# Refining a nanobody against a Flavobacterium quinol monooxygenase

The target is a putative quinol monooxygenase from Flavobacterium, or possibly one domain of it.

Target sequence: MITVTGTFTVKKNKIEEFQTGTLELQNASLNTDKGCIEYKFHQQQDAPENFFVYEIWDEMASLELHGASQHFNKFSKLLEGNLDKELDIRIYNTI

The site runs along a helical stretch of the target, from Met60 to Leu79, and takes in nearby loop residues and a strand bearing Ile89, Arg90 and Ile91. The binder is a nanobody, and both chains are numbered sequentially, without an antibody numbering scheme.

Starting nanobody: EVQLVESGGGVVQPGGSLRLSCAASGSILSRSFMAWYRQAPGKQRELVALITAGGITYSADSVKGRFTISRVNAKDTVYLQMNSLRPEDTALYYCYMIYTDDSSARFYWGQGTLVTVSS

The predicted pose of the binder on its target:
Amino acid sequence: MITVTGTFTVKKNKIEEFQTGTLELQNASLNTDKGCIEYKFHQQQDAPENFFVYEIWDEMASLELHGASQHFNKFSKLLEGNLDKELDIRIYNTI
Amino acid sequence: EVQLVESGGGVVQPGGSLRLSCAASGSILSRSFMAWYRQAPGKQRELVALITAGGITYSADSVKGRFTISRVNAKDTVYLQMNSLRPEDTALYYCYMIYTDDSSARFYWGQGTLVTVSS
């Protein structure tokens, strides 16, 4: 079982678009991706341009299939040109 | 049938650089998930870096800041730029690809290219 975290900062004029886009990705991942145990986006309370995602996958192969999915590609296109800070992704073995 | 061909491995001194290439025959890498894995003698295969179909990248903590994965769609090639190489980077490096279409996902491994870091 693996845990993934991601952080990113969007341009302030894009916050509402990313609120919608992150919920679409979250729902698609939970509903259609085999092995998706948890997928939850968060916004920083005092700086809503800062997003955090927390994911749990049953195995690495499930995460890799997610990275090949159309719904993830759609979200990736939303990220292009709209970030103030680079996306930071970390992968952990879940204890 | 898609084949993955790795190249660019070799022997380098500590602190040196190498660039690994993974060329795919018969497919379009621009729509594929790609990863580099490595396996040192007596160790488990471990993820080094990945690039998603949408272009998002990740590198393992042990290589972060030193290794960079990239894709050149016009050449159907994924690269692993390895800088500041250390003896513990010595391993057989494998290219891995997931290609999806409307109905299925297909999985491919390359044969591996050997990287040796020694003085």
């Amino acid at each position: 079982m693996i845990t993934v975290t991601g952080t990113f900062t969007v341009k302030k004029n894009k916050i509402e678009e990313f609120q919608t886009g992150t919920l679409e990705l979250q729902n698609a991942s939970l509903n259609t991706d085999k092995g998706c145990i948890e997928y939850k986006f968060h916004q920083q309370q005092d700086a809503p341009e800062n997003f955090f995602v927390y994911e749990i996958w049953d195995e690495m192969a499930s995460l890799e299939l997610h990275g090949a999915s159309q719904h993830f590609n759609k979200f990736s296109k939303l990220l292009e040109g709209n970030l103030d800070k680079e996306l930071d992704i970390r992968i952990y073995n879940t204890i | 049938e898609v084949q993955l061909v790795e190249s660019g491995g070799g022997v380098v001194q500590p602190g040196g650089s190498l660039r690994l290439s993974c060329a795919a025959s018969g497919s379009i890498l621009s729509r594929s998930f790609m990863a580099w894995y490595r396996q040192a003698p007596g160790k488990q295969r471990e993820l080094v870096a990945l690039i998603t179909a949408g272009g998002i990248t990740y590198s393992a903590d042990s290589v972060k800041g030193r290794f960079t994965i990239s894709r050149v769609n016009a050449k159907d090639t994924v690269y692993l730029q390895m800088n500041s190489l250390r003896p513990e980077d010595t391993a057989l490096y494998y290219c891995y690809m997931i290609y999806t279409d409307d109905s299925s996902a297909r999985f491919y491994w390359g044969q591996g290219t050997l990287v040796t870091v020694s003085s």

Its CDR1 and CDR3 loops lie against the target around Glu64 and Ala68, while CDR2 reaches from the target's Gly67 and Phe72 to the strand. All structures and outcomes here come from a model and have not been checked by experiment. Each round is compared with the current lead, the best design so far.

## Round 1: R31E, F33L and A105D

Together, R31E, F33L and A105D are predicted to improve binding. In CDR1, Glu31 grazes the target's Ala68 and Asn73, where arginine had no steady contact, and Leu33 covers the target's Glu64, Gly67 and Ala68 as phenylalanine did. In CDR3, Asp105 rests more fully on the target's Leu65 than alanine did, although Thr100 loses its hydrogen bond to the backbone of the target's Ala68. No one substitution can be credited, and all three enter the current lead.

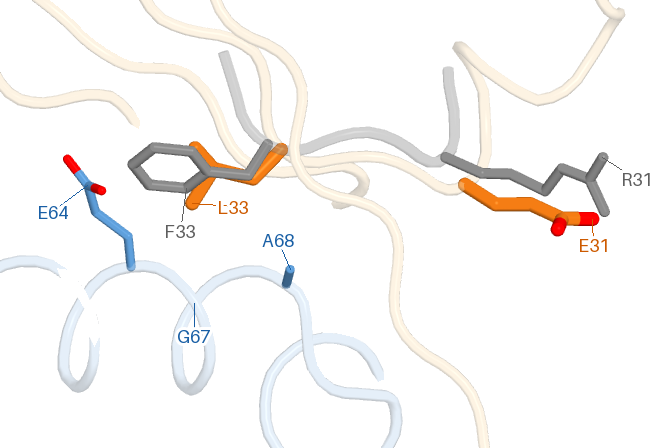
F33L and R31E near the target's Glu64, Gly67 and Ala68, with old side chains in gray, new ones in orange and target residues in blue. Throughout, dashed lines are the polar contacts of just the one model drawn; the discussion ignores those that don't recur across predictions.

## Round 2: A53P, Y58L and I98L

The combination of A53P, Y58L and I98L scores about level with the current lead. In CDR2, Pro53 settles on the target's Ala68 and Asn73, Gly54 gains a backbone hydrogen bond to that asparagine, and Leu58 touches the target's Ile89 as well as Ile91. In CDR3, Leu98 keeps isoleucine's partners, but Phe107 leaves the target's Leu65. Gains and losses may cancel, and nothing is kept.

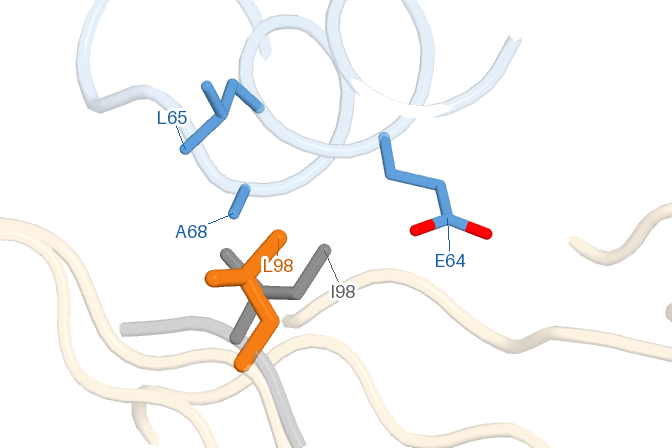
I98L beside the target's Glu64, Leu65 and Ala68.

## Round 3: A53L and Y58R

With A53L and Y58R, computed binding drops sharply. The model cannot place this variant reliably, so there are no new contacts to read. Arginine would put a charge where the binder's Tyr58 lies on the target's nonpolar Ile91, next to the positive Arg90, but the bulkier Leu53 could also be responsible.

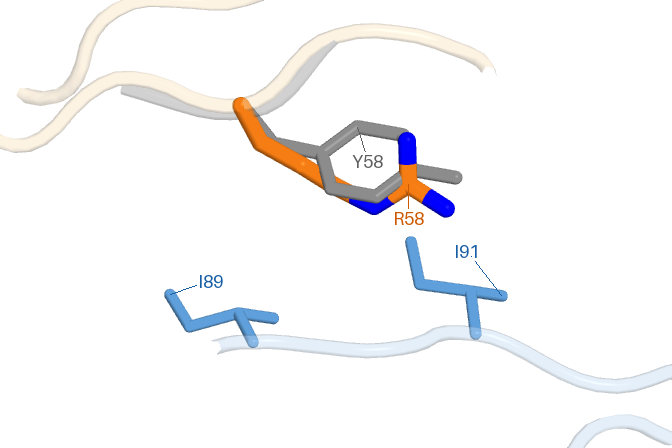
Y58R, laid onto the current lead's pose, by the target's Ile89 and Ile91.

## Round 4: I98R

On its own, I98R is strongly disfavored by the calculation, and the binding mode becomes uncertain. The binder's Ile98 sits against the target's Glu64, Leu65 and Ala68. A nearby glutamate might seem to invite arginine, but the long, charged side chain probably fits poorly in this partly nonpolar spot.

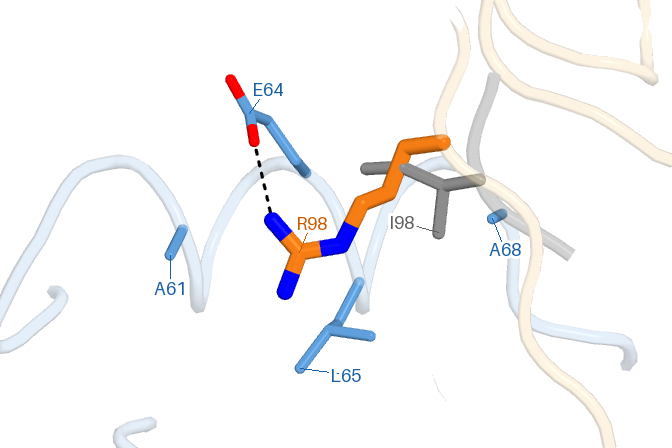
I98R with the target's Ala61, Glu64, Leu65 and Ala68.

## Round 5: A53P

A53P alone is expected to help. Alanine only brushed the target's Asn73, whereas proline rests on its Ala68, and the binder's Gly54 again forms a backbone hydrogen bond to Asn73. Proline restricts the backbone and may hold CDR2 in a shape that suits the helix. It joins the current lead, and its benefit suggests that the accompanying substitutions offset it in round 2.

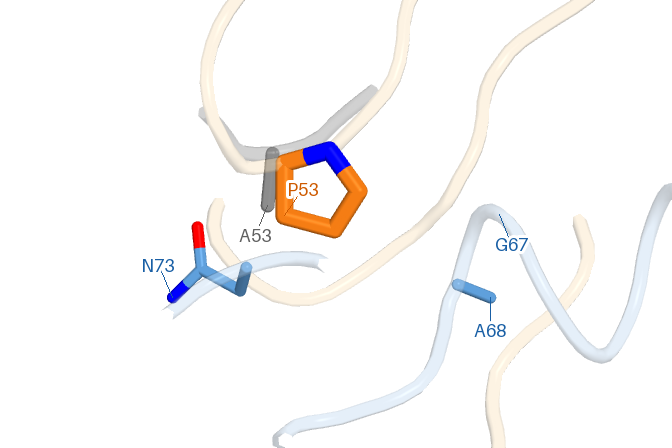
A53P next to the target's Gly67, Ala68 and Asn73.

## Round 6: T52P, Y58S and I98L

A variant with T52P, Y58S and I98L scores far below the current lead. No dependable pose emerges. Proline in place of Thr52, which contacts the target's Gly67 and Phe72, could distort CDR2, and serine offers little surface to the target's Ile89 and Ile91. Neither effect can be separated from the change at binder position 98.

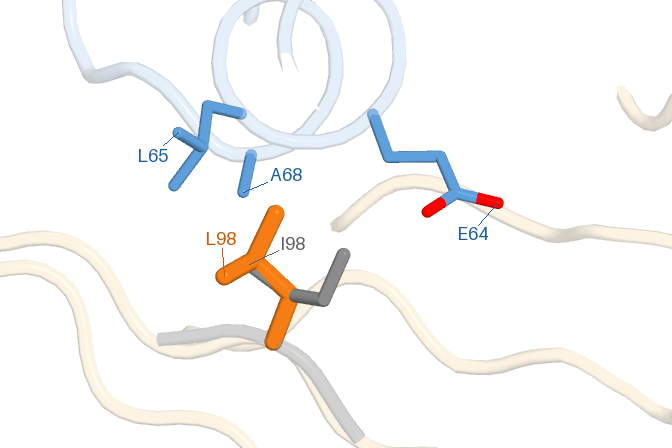
I98L, superimposed on the current lead's pose, near the target's Glu64, Leu65 and Ala68.

## Round 7: T52H, G54S and Y58I

T52H, G54S and Y58I together are predicted to bind much worse. His52 and Ile58 keep their predecessors' partners, while Ser54 hydrogen-bonds to the target's Ser76 in place of glycine's bond to Asn73. The binder's Pro53 lifts off the target's Ala68, and the binder's Lys64 comes near the like-charged target Arg90. New hydrogen bonds, from that lysine to the backbone of the target's Ile89 and from the binder's Tyr96 to the target's Glu64, apparently cannot make up for a disturbed CDR2.

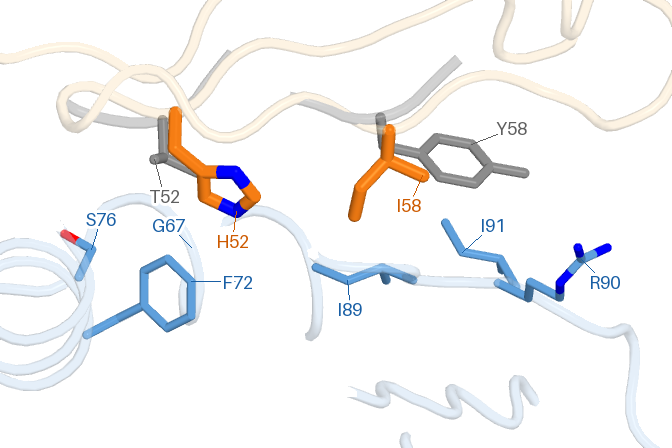
Y58I and T52H with the target's Gly67, Phe72, Ser76, Ile89, Arg90 and Ile91.

## Round 8: G54R and I98R

Pairing G54R with I98R sends computed binding far down, and the model finds no convincing placement. I98R did the same unaccompanied, so this round says little about replacing the binder's Gly54.

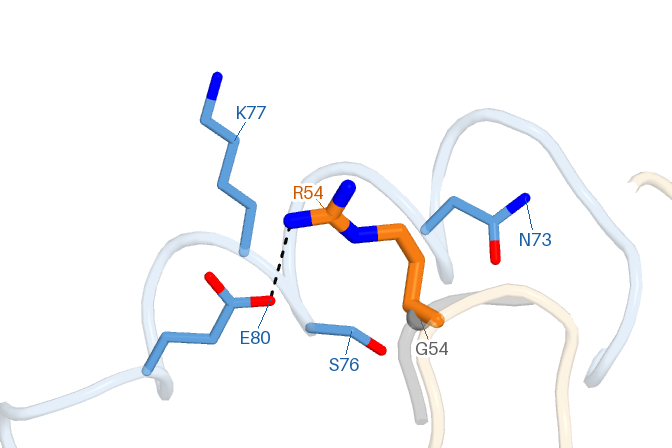
G54R near the target's Asn73, Ser76, Lys77 and Glu80.

## Round 9: G54R and Y96H

The calculation favors G54R combined with Y96H. Where glycine offered a backbone hydrogen bond, Arg54 stretches along the target's Asn73, Ser76 and Lys77 and ends in a salt bridge with its Glu80. In CDR3, His96 hydrogen-bonds to the target's Glu64, which tyrosine hardly reached, and Phe107 gains contact with the target's Ala61.

Both new side chains find acidic partners, which plausibly explains the gain, though their shares are unknown. Both pass into the current lead. In hindsight, I98R was the likely problem in round 8.

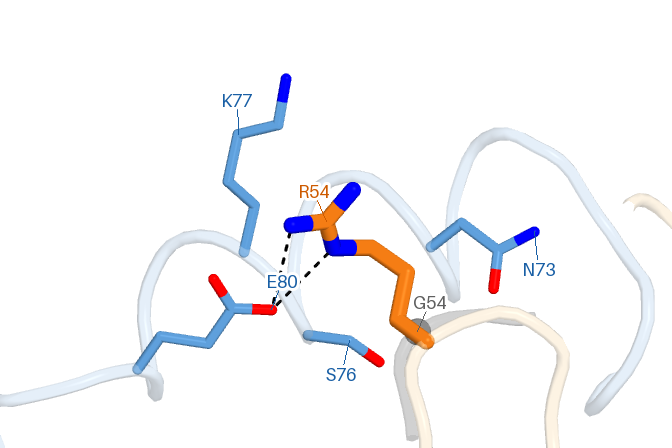
G54R alongside the target's Asn73, Ser76, Lys77 and Glu80.

## Round 10: L33Q

L33Q is expected to hurt. Glutamine stays on the target's Gly67 and Ala68 but gives up leucine's contact with Glu64. Glycine and alanine leave a shallow patch on the helix, which a nonpolar side chain probably covers better than an amide does.

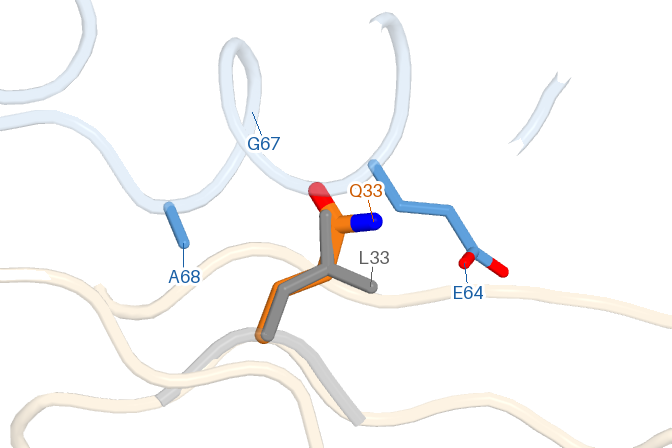
L33Q against the target's Glu64, Gly67 and Ala68.

## Round 11: L33W and D105E

Predicted binding falls steeply with L33W and D105E. Each keeps its former partners, but the binder's Thr52 and Pro53 lose hold of the target's Gly67 and Ala68, respectively. Tryptophan's bulk may be prying CDR2 away, though Glu105 could contribute. The target's Arg90 gains a salt bridge with the binder's Asp61 but also has the binder's positive Lys64 close by.

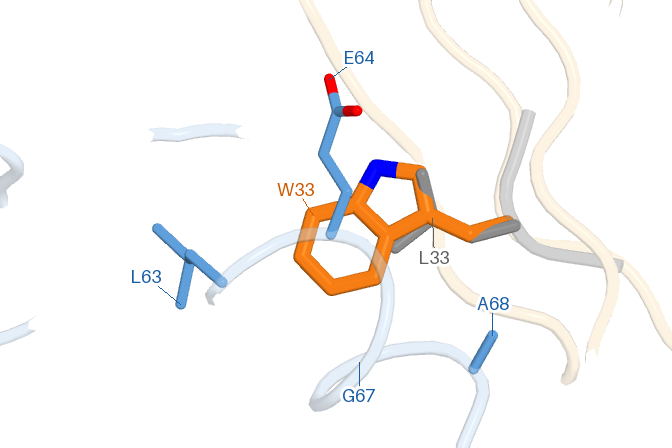
L33W with the target's Leu63, Glu64, Gly67 and Ala68.

## Round 12: I98L

By itself, I98L scores far below the current lead. Leucine touches the target's Glu64 and Leu65 just as isoleucine does, and the binder even adds contacts elsewhere, such as Leu47 on the target's Met60. The contacts do not explain the drop. I98L was part of a neutral combination in round 2, so its cost may depend on the surrounding residues.

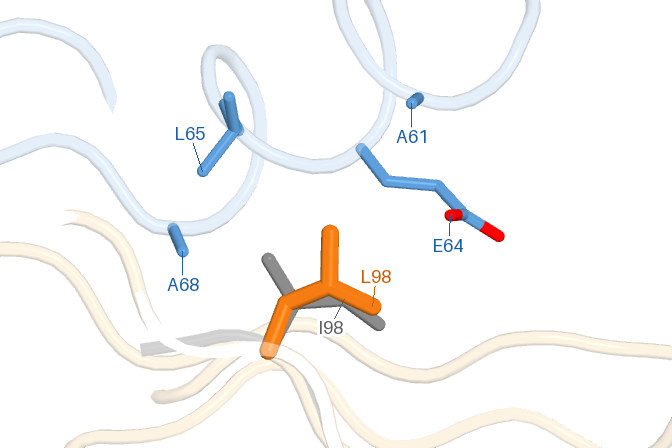
I98L among the target's Ala61, Glu64, Leu65 and Ala68.

## Round 13: I56V

I56V leaves computed binding essentially unchanged. The shorter valine holds the target's Phe72 but no longer reaches Ser76 or Leu87, while the binder's Tyr58 picks up the target's Arg90. Phe72 may be the partner that matters most at this CDR2 position. The current lead retains isoleucine.

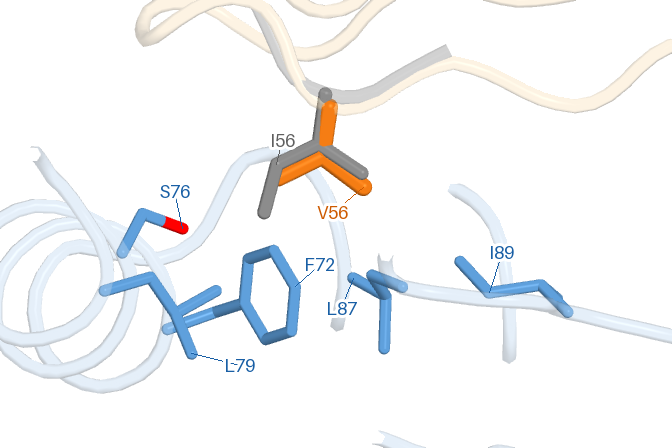
I56V near the target's Phe72, Ser76, Leu79, Leu87 and Ile89.

## Round 14: I56M and Y58E

The pair I56M and Y58E is heavily disfavored by the calculation. Met56 keeps the target's Phe72 and Leu87 but loses Ser76, and Glu58 keeps the target's Ile89 but loses Ile91. The binder's Thr52 also comes off the target's Gly67 and Phe72. A carboxylate is a poor match for isoleucines, and no salt bridge to the target's Arg90 appears, but methionine may share the blame.

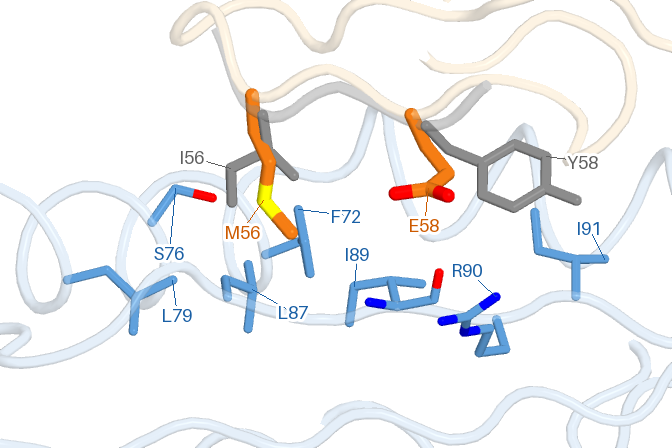
I56M and Y58E with the target's Phe72, Ser76, Leu79, Leu87, Ile89, Arg90 and Ile91.

## Round 15: L33Y

With L33Y, the nanobody is predicted to bind worse. Tyrosine covers the same target residues as leucine, yet the binder's Thr52 loses the target's Gly67, as it did alongside tryptophan. This supports the idea that a large ring at binder position 33 crowds the neighboring CDR2.

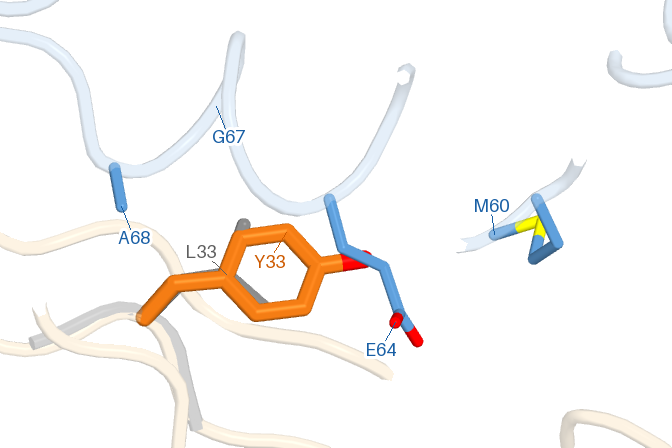
L33Y by the target's Met60, Glu64, Gly67 and Ala68.

## Round 16: L50R

L50R is expected to hurt badly, and the model settles on no clear pose. The binder's Leu50, at the base of CDR2, only skims the target's Met60. Light contact evidently need not mean spare room, and arginine may force both length and charge into a nonpolar space.

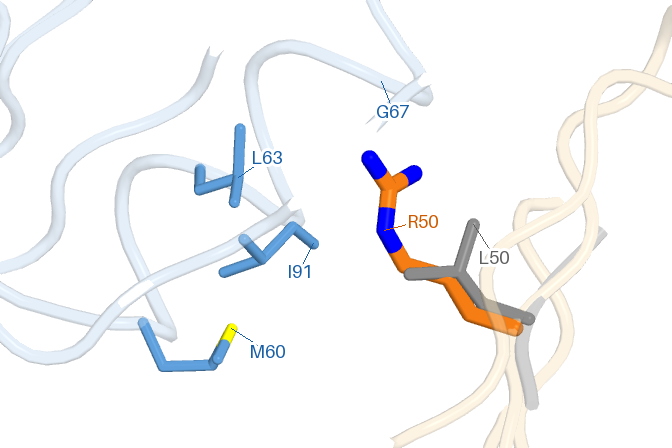
L50R amid the target's Met60, Leu63, Gly67 and Ile91.

## Round 17: Y58I

Y58I scores about the same as the current lead and is not adopted. Isoleucine lies on the target's Ile89 and Ile91 as tyrosine does, suggesting that nonpolar surface matters more here than an aromatic ring. The binder's Lys64 again approaches the target's Arg90, without evident net cost. This points toward T52H or G54S as the trouble in round 7.

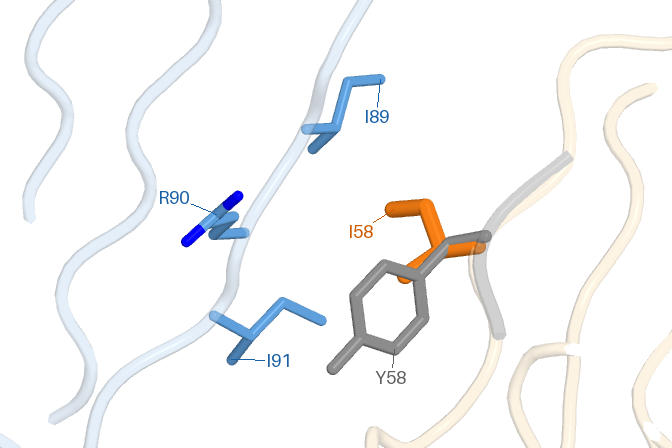
Y58I facing the target's Ile89, Arg90 and Ile91.

## Round 18: E31G, P53W and F107N

Computed binding goes down sharply with E31G, P53W and F107N, and the pose is left unresolved. Tryptophan replaces the compact proline on the target's Ala68 and Asn73, asparagine removes the ring on its Ala61 and Leu65, and glycine drops a faint contact with Ala68. Any of these could contribute.

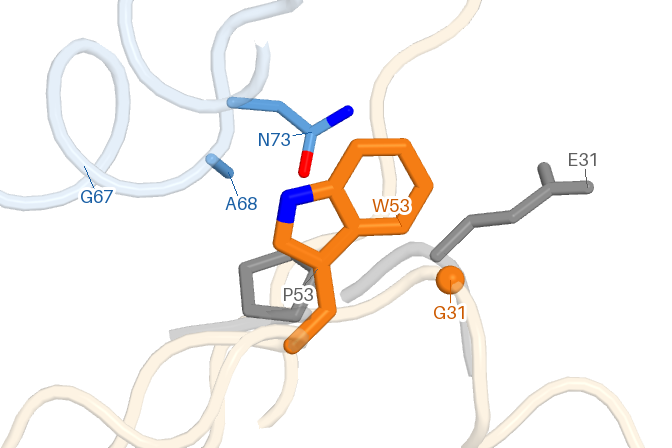
P53W and E31G near the target's Gly67, Ala68 and Asn73.

## The final design

The best design is the lead from round 9, carrying R31E, F33L, A53P, G54R, Y96H and A105D. It is predicted to bind far better than the starting nanobody, and the model is confident of its interface.

Final nanobody: EVQLVESGGGVVQPGGSLRLSCAASGSILSESLMAWYRQAPGKQRELVALITPRGITYSADSVKGRFTISRVNAKDTVYLQMNSLRPEDTALYYCHMIYTDDSSDRFYWGQGTLVTVSS

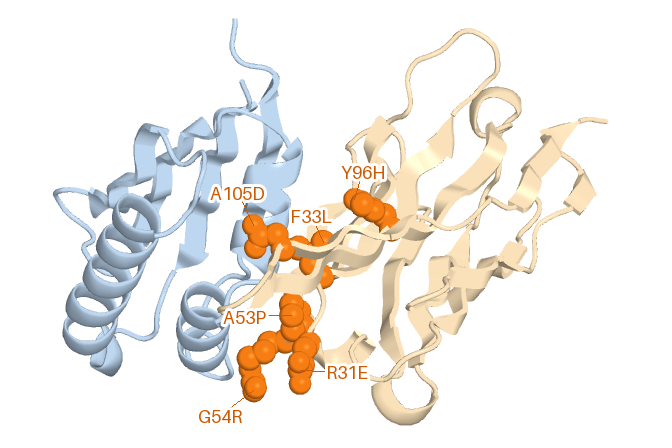
The whole final complex, with the target in pale blue, the binder in pale orange and side chains that differ from the start as orange spheres.

## What this target wants from a binder

The predictions favor compact, mostly nonpolar side chains against the target's helical surface from Glu64 to Phe72: binder Leu33, Pro53 and Ile98, with Thr52 and Phe107 keeping their contacts. Binder position 56 accepts isoleucine or valine on the target's Phe72, and position 58 accepts tyrosine or isoleucine on the target's Ile89 and Ile91.

Polar groups are favored where they meet a partner. The binder's Arg54 pairs with the target's Glu80, and its His96 and framework Tyr37 hydrogen-bond to the target's Glu64, although none of these was tested alone.

The calculation disfavors arginine at binder positions 50 and 98, glutamine or tyrosine at 33, and even leucine at 98 in the final background. Tryptophan at 33 or 53, replacements for Thr52, and small polar or charged residues at 58 also look risky, though that evidence comes only from combined substitutions.